Q: The target is the phosphocarrier protein HPr from Bacillota: MVEKVFTVKNPTGLHARPATLLVQKASSFPCEITIVKGDKQVNAKSIMGIMSLGVRQGDEIKVVVNGENEDEALQAIGEILESEHE

The starting minibinder is: HLSKKELKRKIKYYIPLFRFLVENLFDINGIDDPEMIDLIVSDFRKKVKKAKSLKQIKRTFDRYFPIAVKHIGNPEELIKKLQ

In silico complex, binder last:
């Protein structure tokens, strides 16, 4: 199990397009991926879960990954969260 | 918690949202197939109209969006999974 806190740099936060990209990337990994914002947590593979968090640019988001390929998954999700592109 | 009228209003909002998310998914993957988008959205619309709560609307999203994610490059398999 690995975890890391990322600061969201995407100017739209995790709105529709970055949320879709994150869900697609998360779904490519067999591990369990959890996105934590404050006292809320959601499955990174759930589009409605991700959209419901209301993540905005500058928010601090913890990513918790447990299972096969957890290091690669953590890195890939972090790159999306810290991307300044949509 | 939602009245029947309020639930119908939510469903009408979530159908275009679902379409927009599927369009983004296709665009991210470089796939231009508006007929397949129409098929996916049509099946979602039929299912989400049966939802009795906001929770069921969200469950319908989480049922159908992963099917699109998994099978976007294989239209024959995608059609099978929607049926």
């Amino acid at each position: 199990m690995v975890e890391k806190v990322f600061t969201v740099k995407n100017p739209t936060g995790l709105h529709a397009r970055p949320a879709t990209l994150l869900v697609q990337k998360a779904s490519s990994f067999p591990c369990e991926i959890t996105i934590v914002k404050g006292d809320k947590q959601v499955n990174a593979k759930s589009i409605m879960g991700i959209m419901s968090l209301g993540v905005r640019q500058g928010d601090e988001i913890k990513v918790v990954v447990n299972g096969e390929n957890e290091d690669e998954a953590l890195q890939a999700i972090g790159e999306i969260l810290e991307s300044e592109h949509e | 918690h939602l009245s029947k009228k309020e639930l119908k209003r939510k469903i009408k909002y979530y159908i275009p949202l679902f379409r927009f998310l599927v369009e983004n998914l296709f665009d991210i993957n470089g796939i231009d197939d508006p007929e397949m988008i129409d098929l996916i959205v049509s099946d979602f619309r039929k299912k989400v109209k049966k939802a009795k709560s906001l929770k069921q609307i969200k469950r319908t999203f989480d049922r159908y969006f992963p099917i699109a994610v998994k099978h976007i490059g294989n239209p024959e398999e995608l059609i099978k999974k929607l049926q």

A: Every structure and binding effect described here is a computational prediction, not a measurement.

Q: Binder Asp62, in helix 3, touches and hydrogen-bonds to target Ser46. How does p.Asp62Phe compare in predicted affinity with the starting design, our first template?

A: It is predicted to fall far short, with no reliable placement on HPr. Phenylalanine adds bulk and cannot make that hydrogen bond, which probably explains the loss.

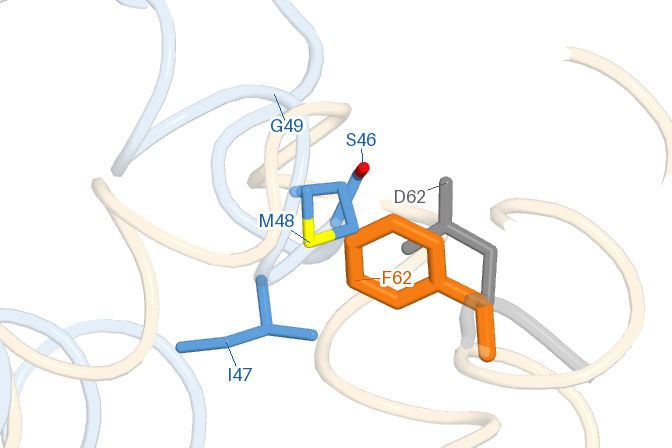
The p.Asp62Phe replacement on the template's pose, with the old side chain gray, the new one orange, and target Ser46, Ile47, Met48 and Gly49 blue. Only one of the repeated predictions is pictured each time, with dashes for its possible hydrogen bonds; a bond that most other predictions lack is treated as absent in the text.

Q: Binder Val69, also in helix 3, rests against target Gln24. How does p.Val69Gly together with p.Asp62Val alter recognition?

A: Predicted recognition worsens greatly, and the binding arrangement is uncertain. Valine lacks aspartate's hydrogen-bonding group, while glycine removes packing and tends to loosen helices. Either could be responsible.

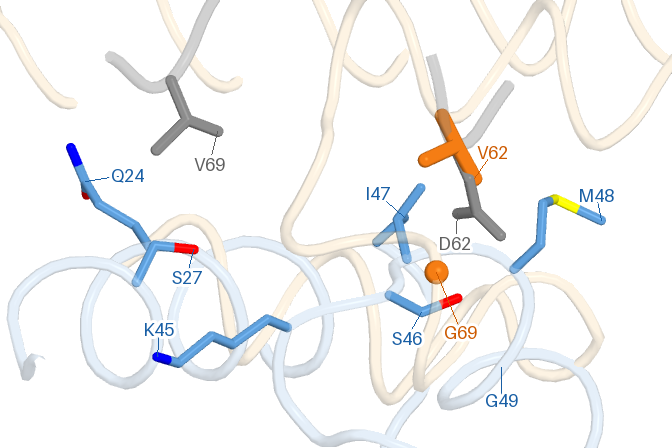
The p.Asp62Val and p.Val69Gly replacements on the template's pose, near target Gln24, Ser46, Ile47 and Met48.

Q: Binder Asn29, in helix 1, hydrogen-bonds to target Gln24. Is p.Asn29His expected to hold on as well as the template?

A: No, it is expected to hold on far less well, and no dependable complex emerges. Histidine can form hydrogen bonds, but its larger ring may not fit this one's geometry.

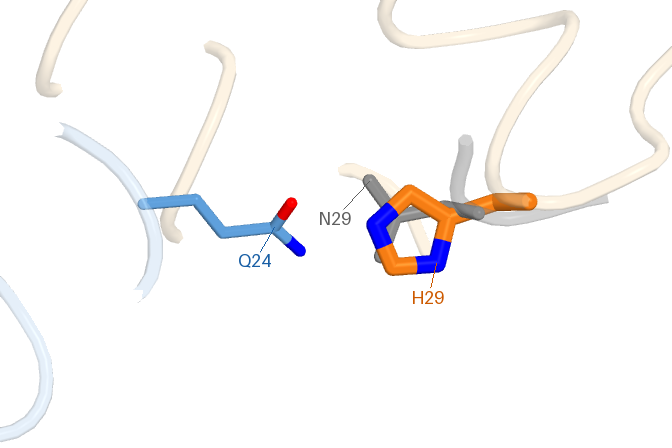
The p.Asn29His replacement with target Gln24.

Q: In binder helix 1, Asn24 touches target Arg17, and Leu25 touches target Thr20 and Gln24. How does p.Asn24Asp with p.Leu25His compare?

A: Its predicted affinity is far below the template's, and its position is unresolved. Polar histidine may suit leucine's packing site poorly, though the two effects cannot be separated.

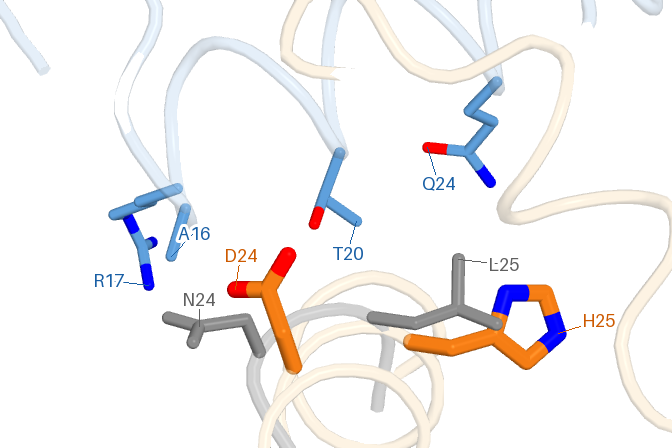
The p.Asn24Asp and p.Leu25His replacements on the template's pose, with target Ala16, Arg17, Thr20 and Gln24.

Q: Binder Met36, in helix 2, has no lasting contact with HPr. What does p.Met36Leu do to recognition?

A: Modelled recognition improves, and this mutant becomes the template. Leu36 has no lasting contact either, and binder Asp62 stops packing against target Ser46 while keeping its hydrogen bond. The contacts do not explain the gain; leucine might steady the binder's own fold.

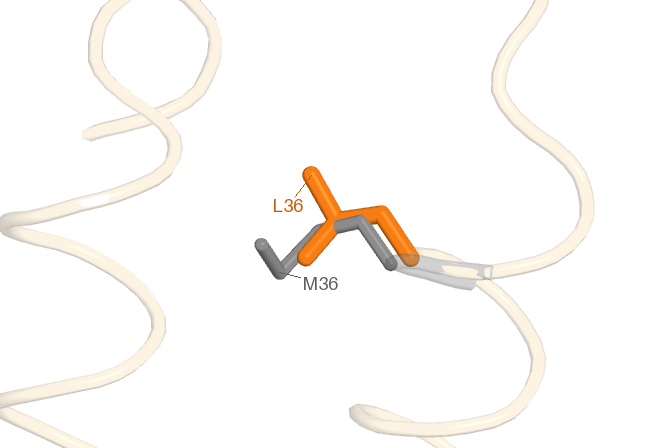
The p.Met36Leu replacement, with no target residue near enough to draw.

Q: Binder Leu25 now touches target Thr20, and binder Asn29 still bonds to target Gln24. Does the predicted hold survive p.Leu25Tyr with p.Asn29Ser?

A: No, it is much weaker in the prediction, with no trustworthy docking position. Tyrosine may crowd target Thr20, or serine may be too short to reach target Gln24.

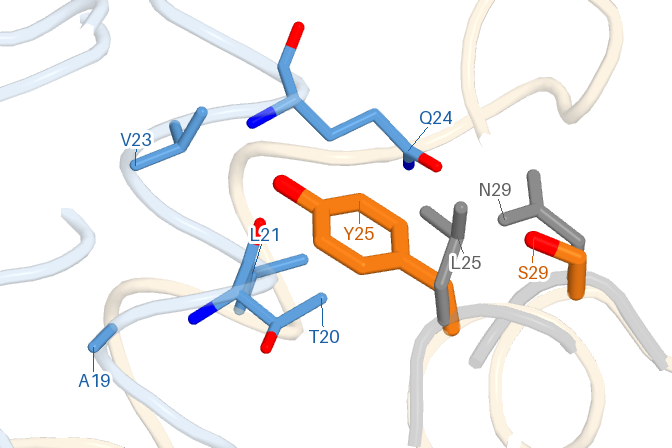
The p.Leu25Tyr and p.Asn29Ser replacements on the template's pose, near target Thr20, Leu21, Val23 and Gln24.

Q: Binder Leu21, in helix 1, sits against target Ala16 and Ile47. How does p.Leu21Val measure up to the template?

A: It falls short in computed affinity. Val21 keeps target Ile47 but trades Ala16 for Met51. Binder Phe61 also reaches target Met51, and binder Asp62 gains packing on target Ser46 and a bond to the Ile47 backbone. These additions apparently cannot make up for leucine's longer reach.

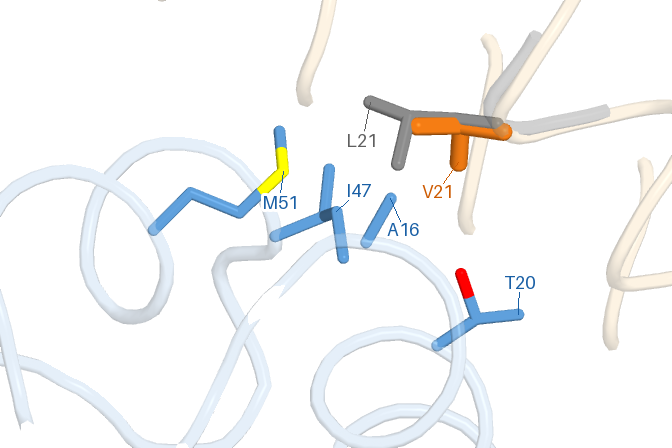
The p.Leu21Val replacement with target Ala16, Thr20, Ile47 and Met51.

Q: In binder helix 3, Pro66 has no steady partner on HPr, and Val69 touches target Gln24. How do p.Pro66Leu and p.Val69Ile together alter recognition?

A: Predicted recognition improves greatly, and both join the template. Leu66 grazes target Ser27 and Lys45, while Ile69 covers target Val23 as well as Gln24. Binder Asp62 regains its packing against target Ser46 and adds hydrogen bonds to the backbone of Ile47 and Met48. Removing proline may regularise the helix, and isoleucine may fill more space, but neither can be credited alone.

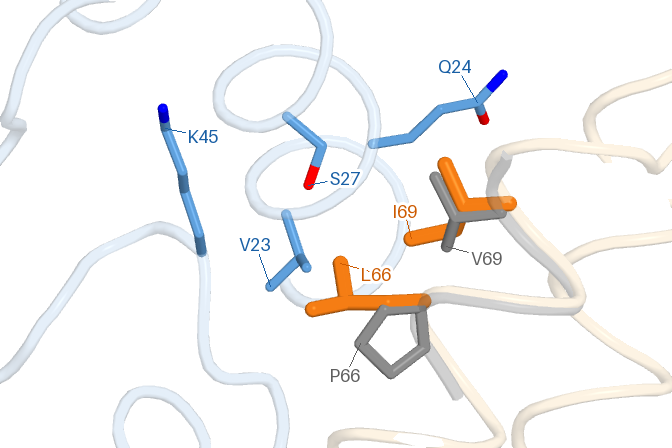
The p.Pro66Leu and p.Val69Ile replacements with target Val23, Gln24, Ser27 and Lys45.

Q: Binder Lys58, in helix 3, lies against target Met48, while Ile72, in a binder loop, has no regular contact. With p.Lys58Phe and p.Ile72Lys, is the expected hold as good?

A: Yes, it is expected to be about as good, and the template stays. Phe58 still meets target Met48, and Lys72 only brushes target Gln24. Binder Phe65 picks up target Val23, while binder Asn24 loses target Arg17. These shifts seem minor or offsetting.

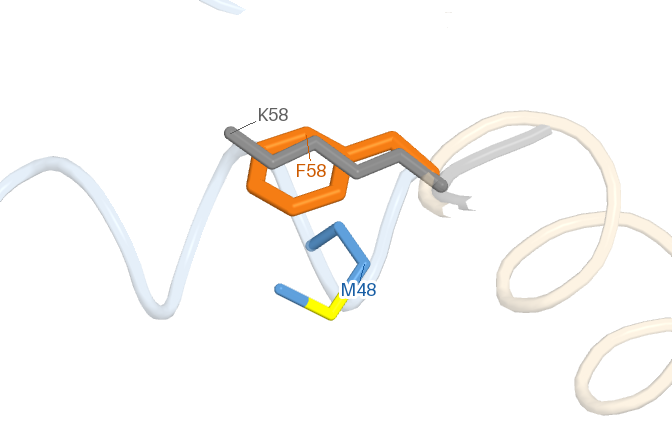
The p.Lys58Phe replacement with target Met48.

Q: Binder Asp27, in helix 1, forms a salt bridge with target Arg17. Binder Asp62 bonds to target Ser46 and the backbone of Ile47 and Met48. How does p.Asp27Glu with p.Asp62Leu compare?

A: It trails the template badly in predicted affinity. The binder sits differently, and neither new residue keeps a steady target contact. Losing aspartate's hydrogen bonds at position 62 is a plausible cause, although the longer Glu27 may contribute.

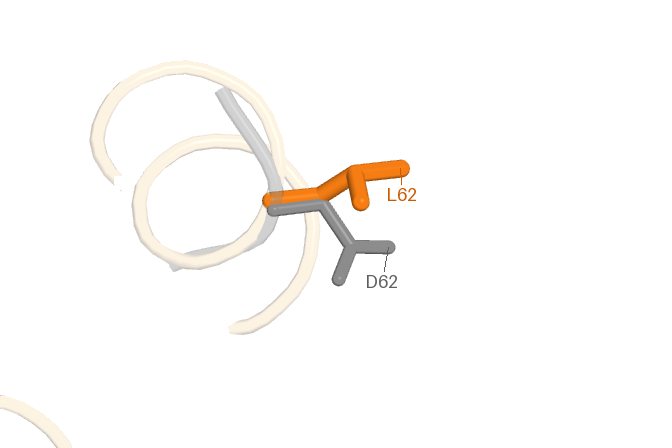
The p.Asp62Leu replacement, with the template overlaid on the mutant.

Q: Binder Lys58 still lies against target Met48. How does p.Lys58Ser affect recognition?

A: Computed recognition is essentially unchanged, so the template keeps lysine. Serine also touches target Met48, suggesting that this contact needs neither length nor positive charge.

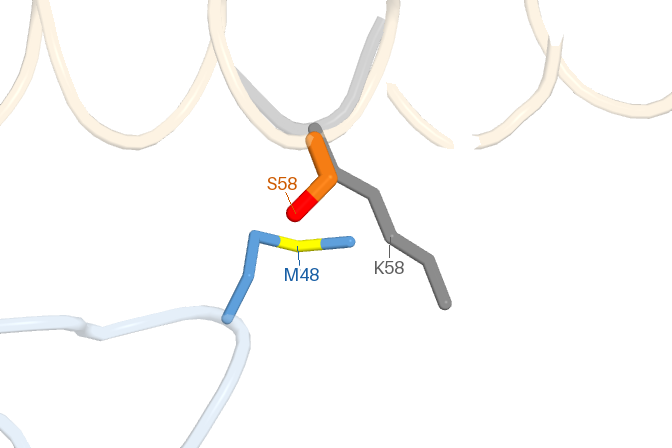
The p.Lys58Ser replacement with target Met48.

Q: Binder Ile28, in helix 1, nestles among target Arg17, Thr20 and Leu21. Does p.Ile28Lys keep the modelled hold?

A: No, the modelled hold is far weaker. The binder adopts another orientation, leaving Lys28 without a steady partner. Lysine probably fits this partly hydrophobic patch poorly and brings a like charge near target Arg17.

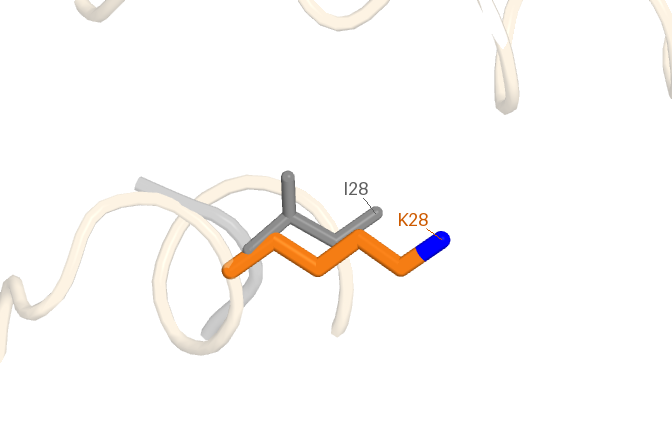
The p.Ile28Lys replacement, with the template overlaid on the mutant.

Q: Binder Asn24 and Lys58 touch target Arg17 and Met48, respectively. Where does p.Asn24Glu with p.Lys58Phe stand?

A: It closely matches the template in predicted affinity and is not carried forward. Glu24 forms a salt bridge with target Arg17, and Phe58 rests on target Met48. The bridge may only repay the cost of drawing charged groups away from water.

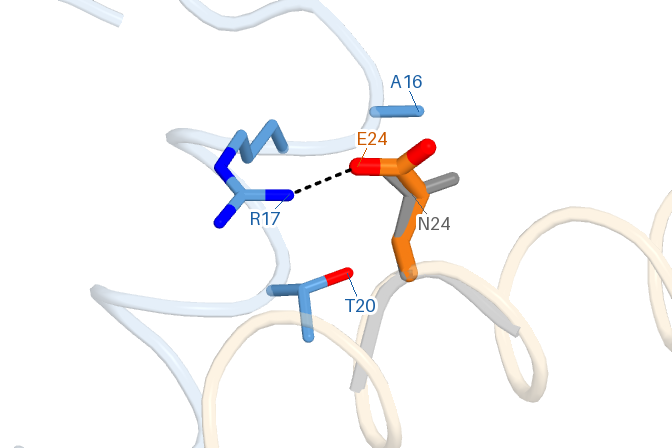
The p.Asn24Glu replacement with target Ala16, Arg17 and Thr20.

Q: Binder Tyr13, in helix 1, makes no sustained contact. How does recognition respond to p.Tyr13Lys combined with p.Asn24Glu?

A: Predicted recognition is about the same, and the template stands. Lys13 makes no sustained contact either, while Glu24 packs against target Arg17 and pairs with its charge. Again the bridge brings no evident gain, perhaps because binder Asp27 already engages that arginine.

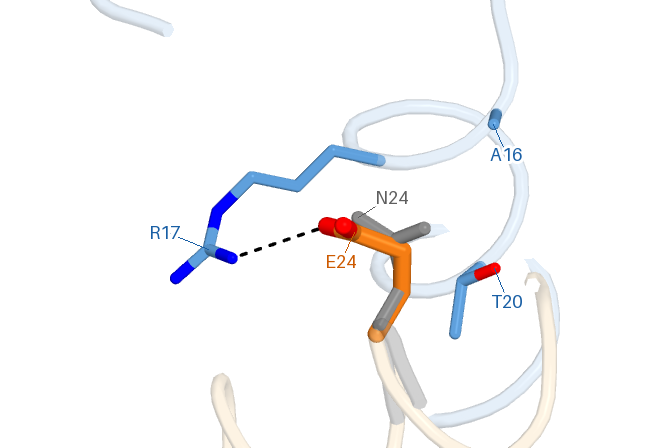
The p.Asn24Glu replacement in this mutant, with target Ala16, Arg17 and Thr20.

Q: Binder Phe20, in helix 1, leans on target Ala16. Is p.Phe20Ile predicted to hold on as well?

A: Yes, about as well by prediction, and the template is retained. Ile20 only skims target Ala16, so the ring's contact probably contributes little.

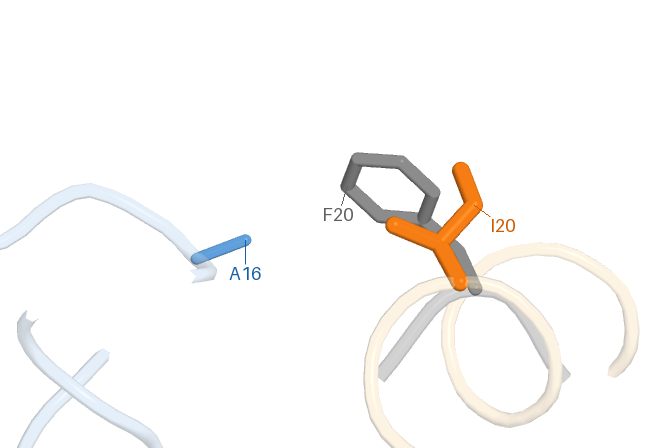
The p.Phe20Ile replacement with target Ala16.

Q: Binder Asp62 still bonds to target Ser46 and the adjoining backbone. How does p.Asp62Val alone compare with the template?

A: Its computed affinity falls far short. The binder lies differently, with Val62 out of steady contact. Phenylalanine, leucine and valine all lack a carboxylate, so the missing hydrogen bonds are the likeliest common explanation.

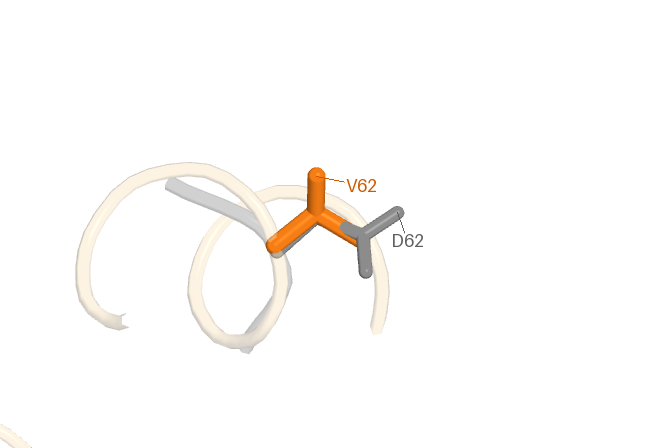
The p.Asp62Val replacement, with the template overlaid on the mutant.

Q: Which design is best overall?

A: The template carrying p.Met36Leu, p.Pro66Leu and p.Val69Ile is predicted to bind far better than the start, with a confidently modelled interface. Its sequence is: HLSKKELKRKIKYYIPLFRFLVENLFDINGIDDPELIDLIVSDFRKKVKKAKSLKQIKRTFDRYFLIAIKHIGNPEELIKKLQ

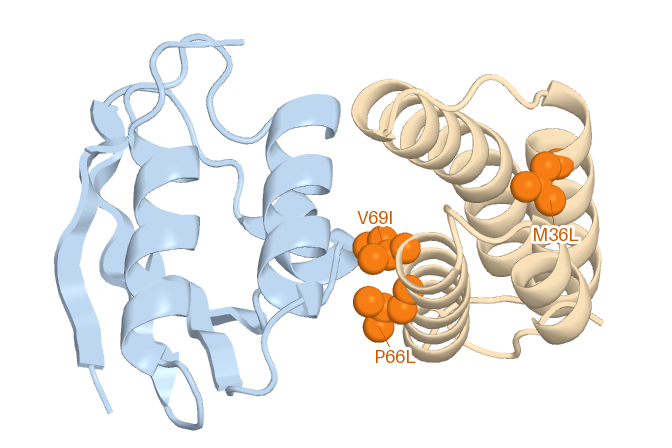
The whole final complex, with the target pale blue, the binder pale orange and the side chains that differ from the start as orange spheres.

Q: What does this target want from a binder?

A: The predictions favor two helices offering hydrophobic packing and well-placed polar groups. In binder helix 3, they favor Asp62, whose carboxylate bonds to target Ser46 and the backbone of Ile47 and Met48. Binder Phe61 and Phe65 cover target Ile47 and nearby residues, though neither is varied. Leu66 and Ile69 are favored as a pair, as is Leu36 away from the interface.

In binder helix 1, they favor Leu21 spanning target Ala16 and Ile47, a hydrophobic Ile28 against target Arg17, Thr20 and Leu21, and Asn29 bonded to target Gln24. Binder Leu25 and Asp27 seem worth keeping, on the evidence of double mutants only. Binder positions 20 and 58 tolerate the alternatives tried, and position 24 accepts glutamate.

The predictions argue against giving the binder a hydrophobic residue at 62, lysine at 28, histidine at 29 or the shorter valine at 21.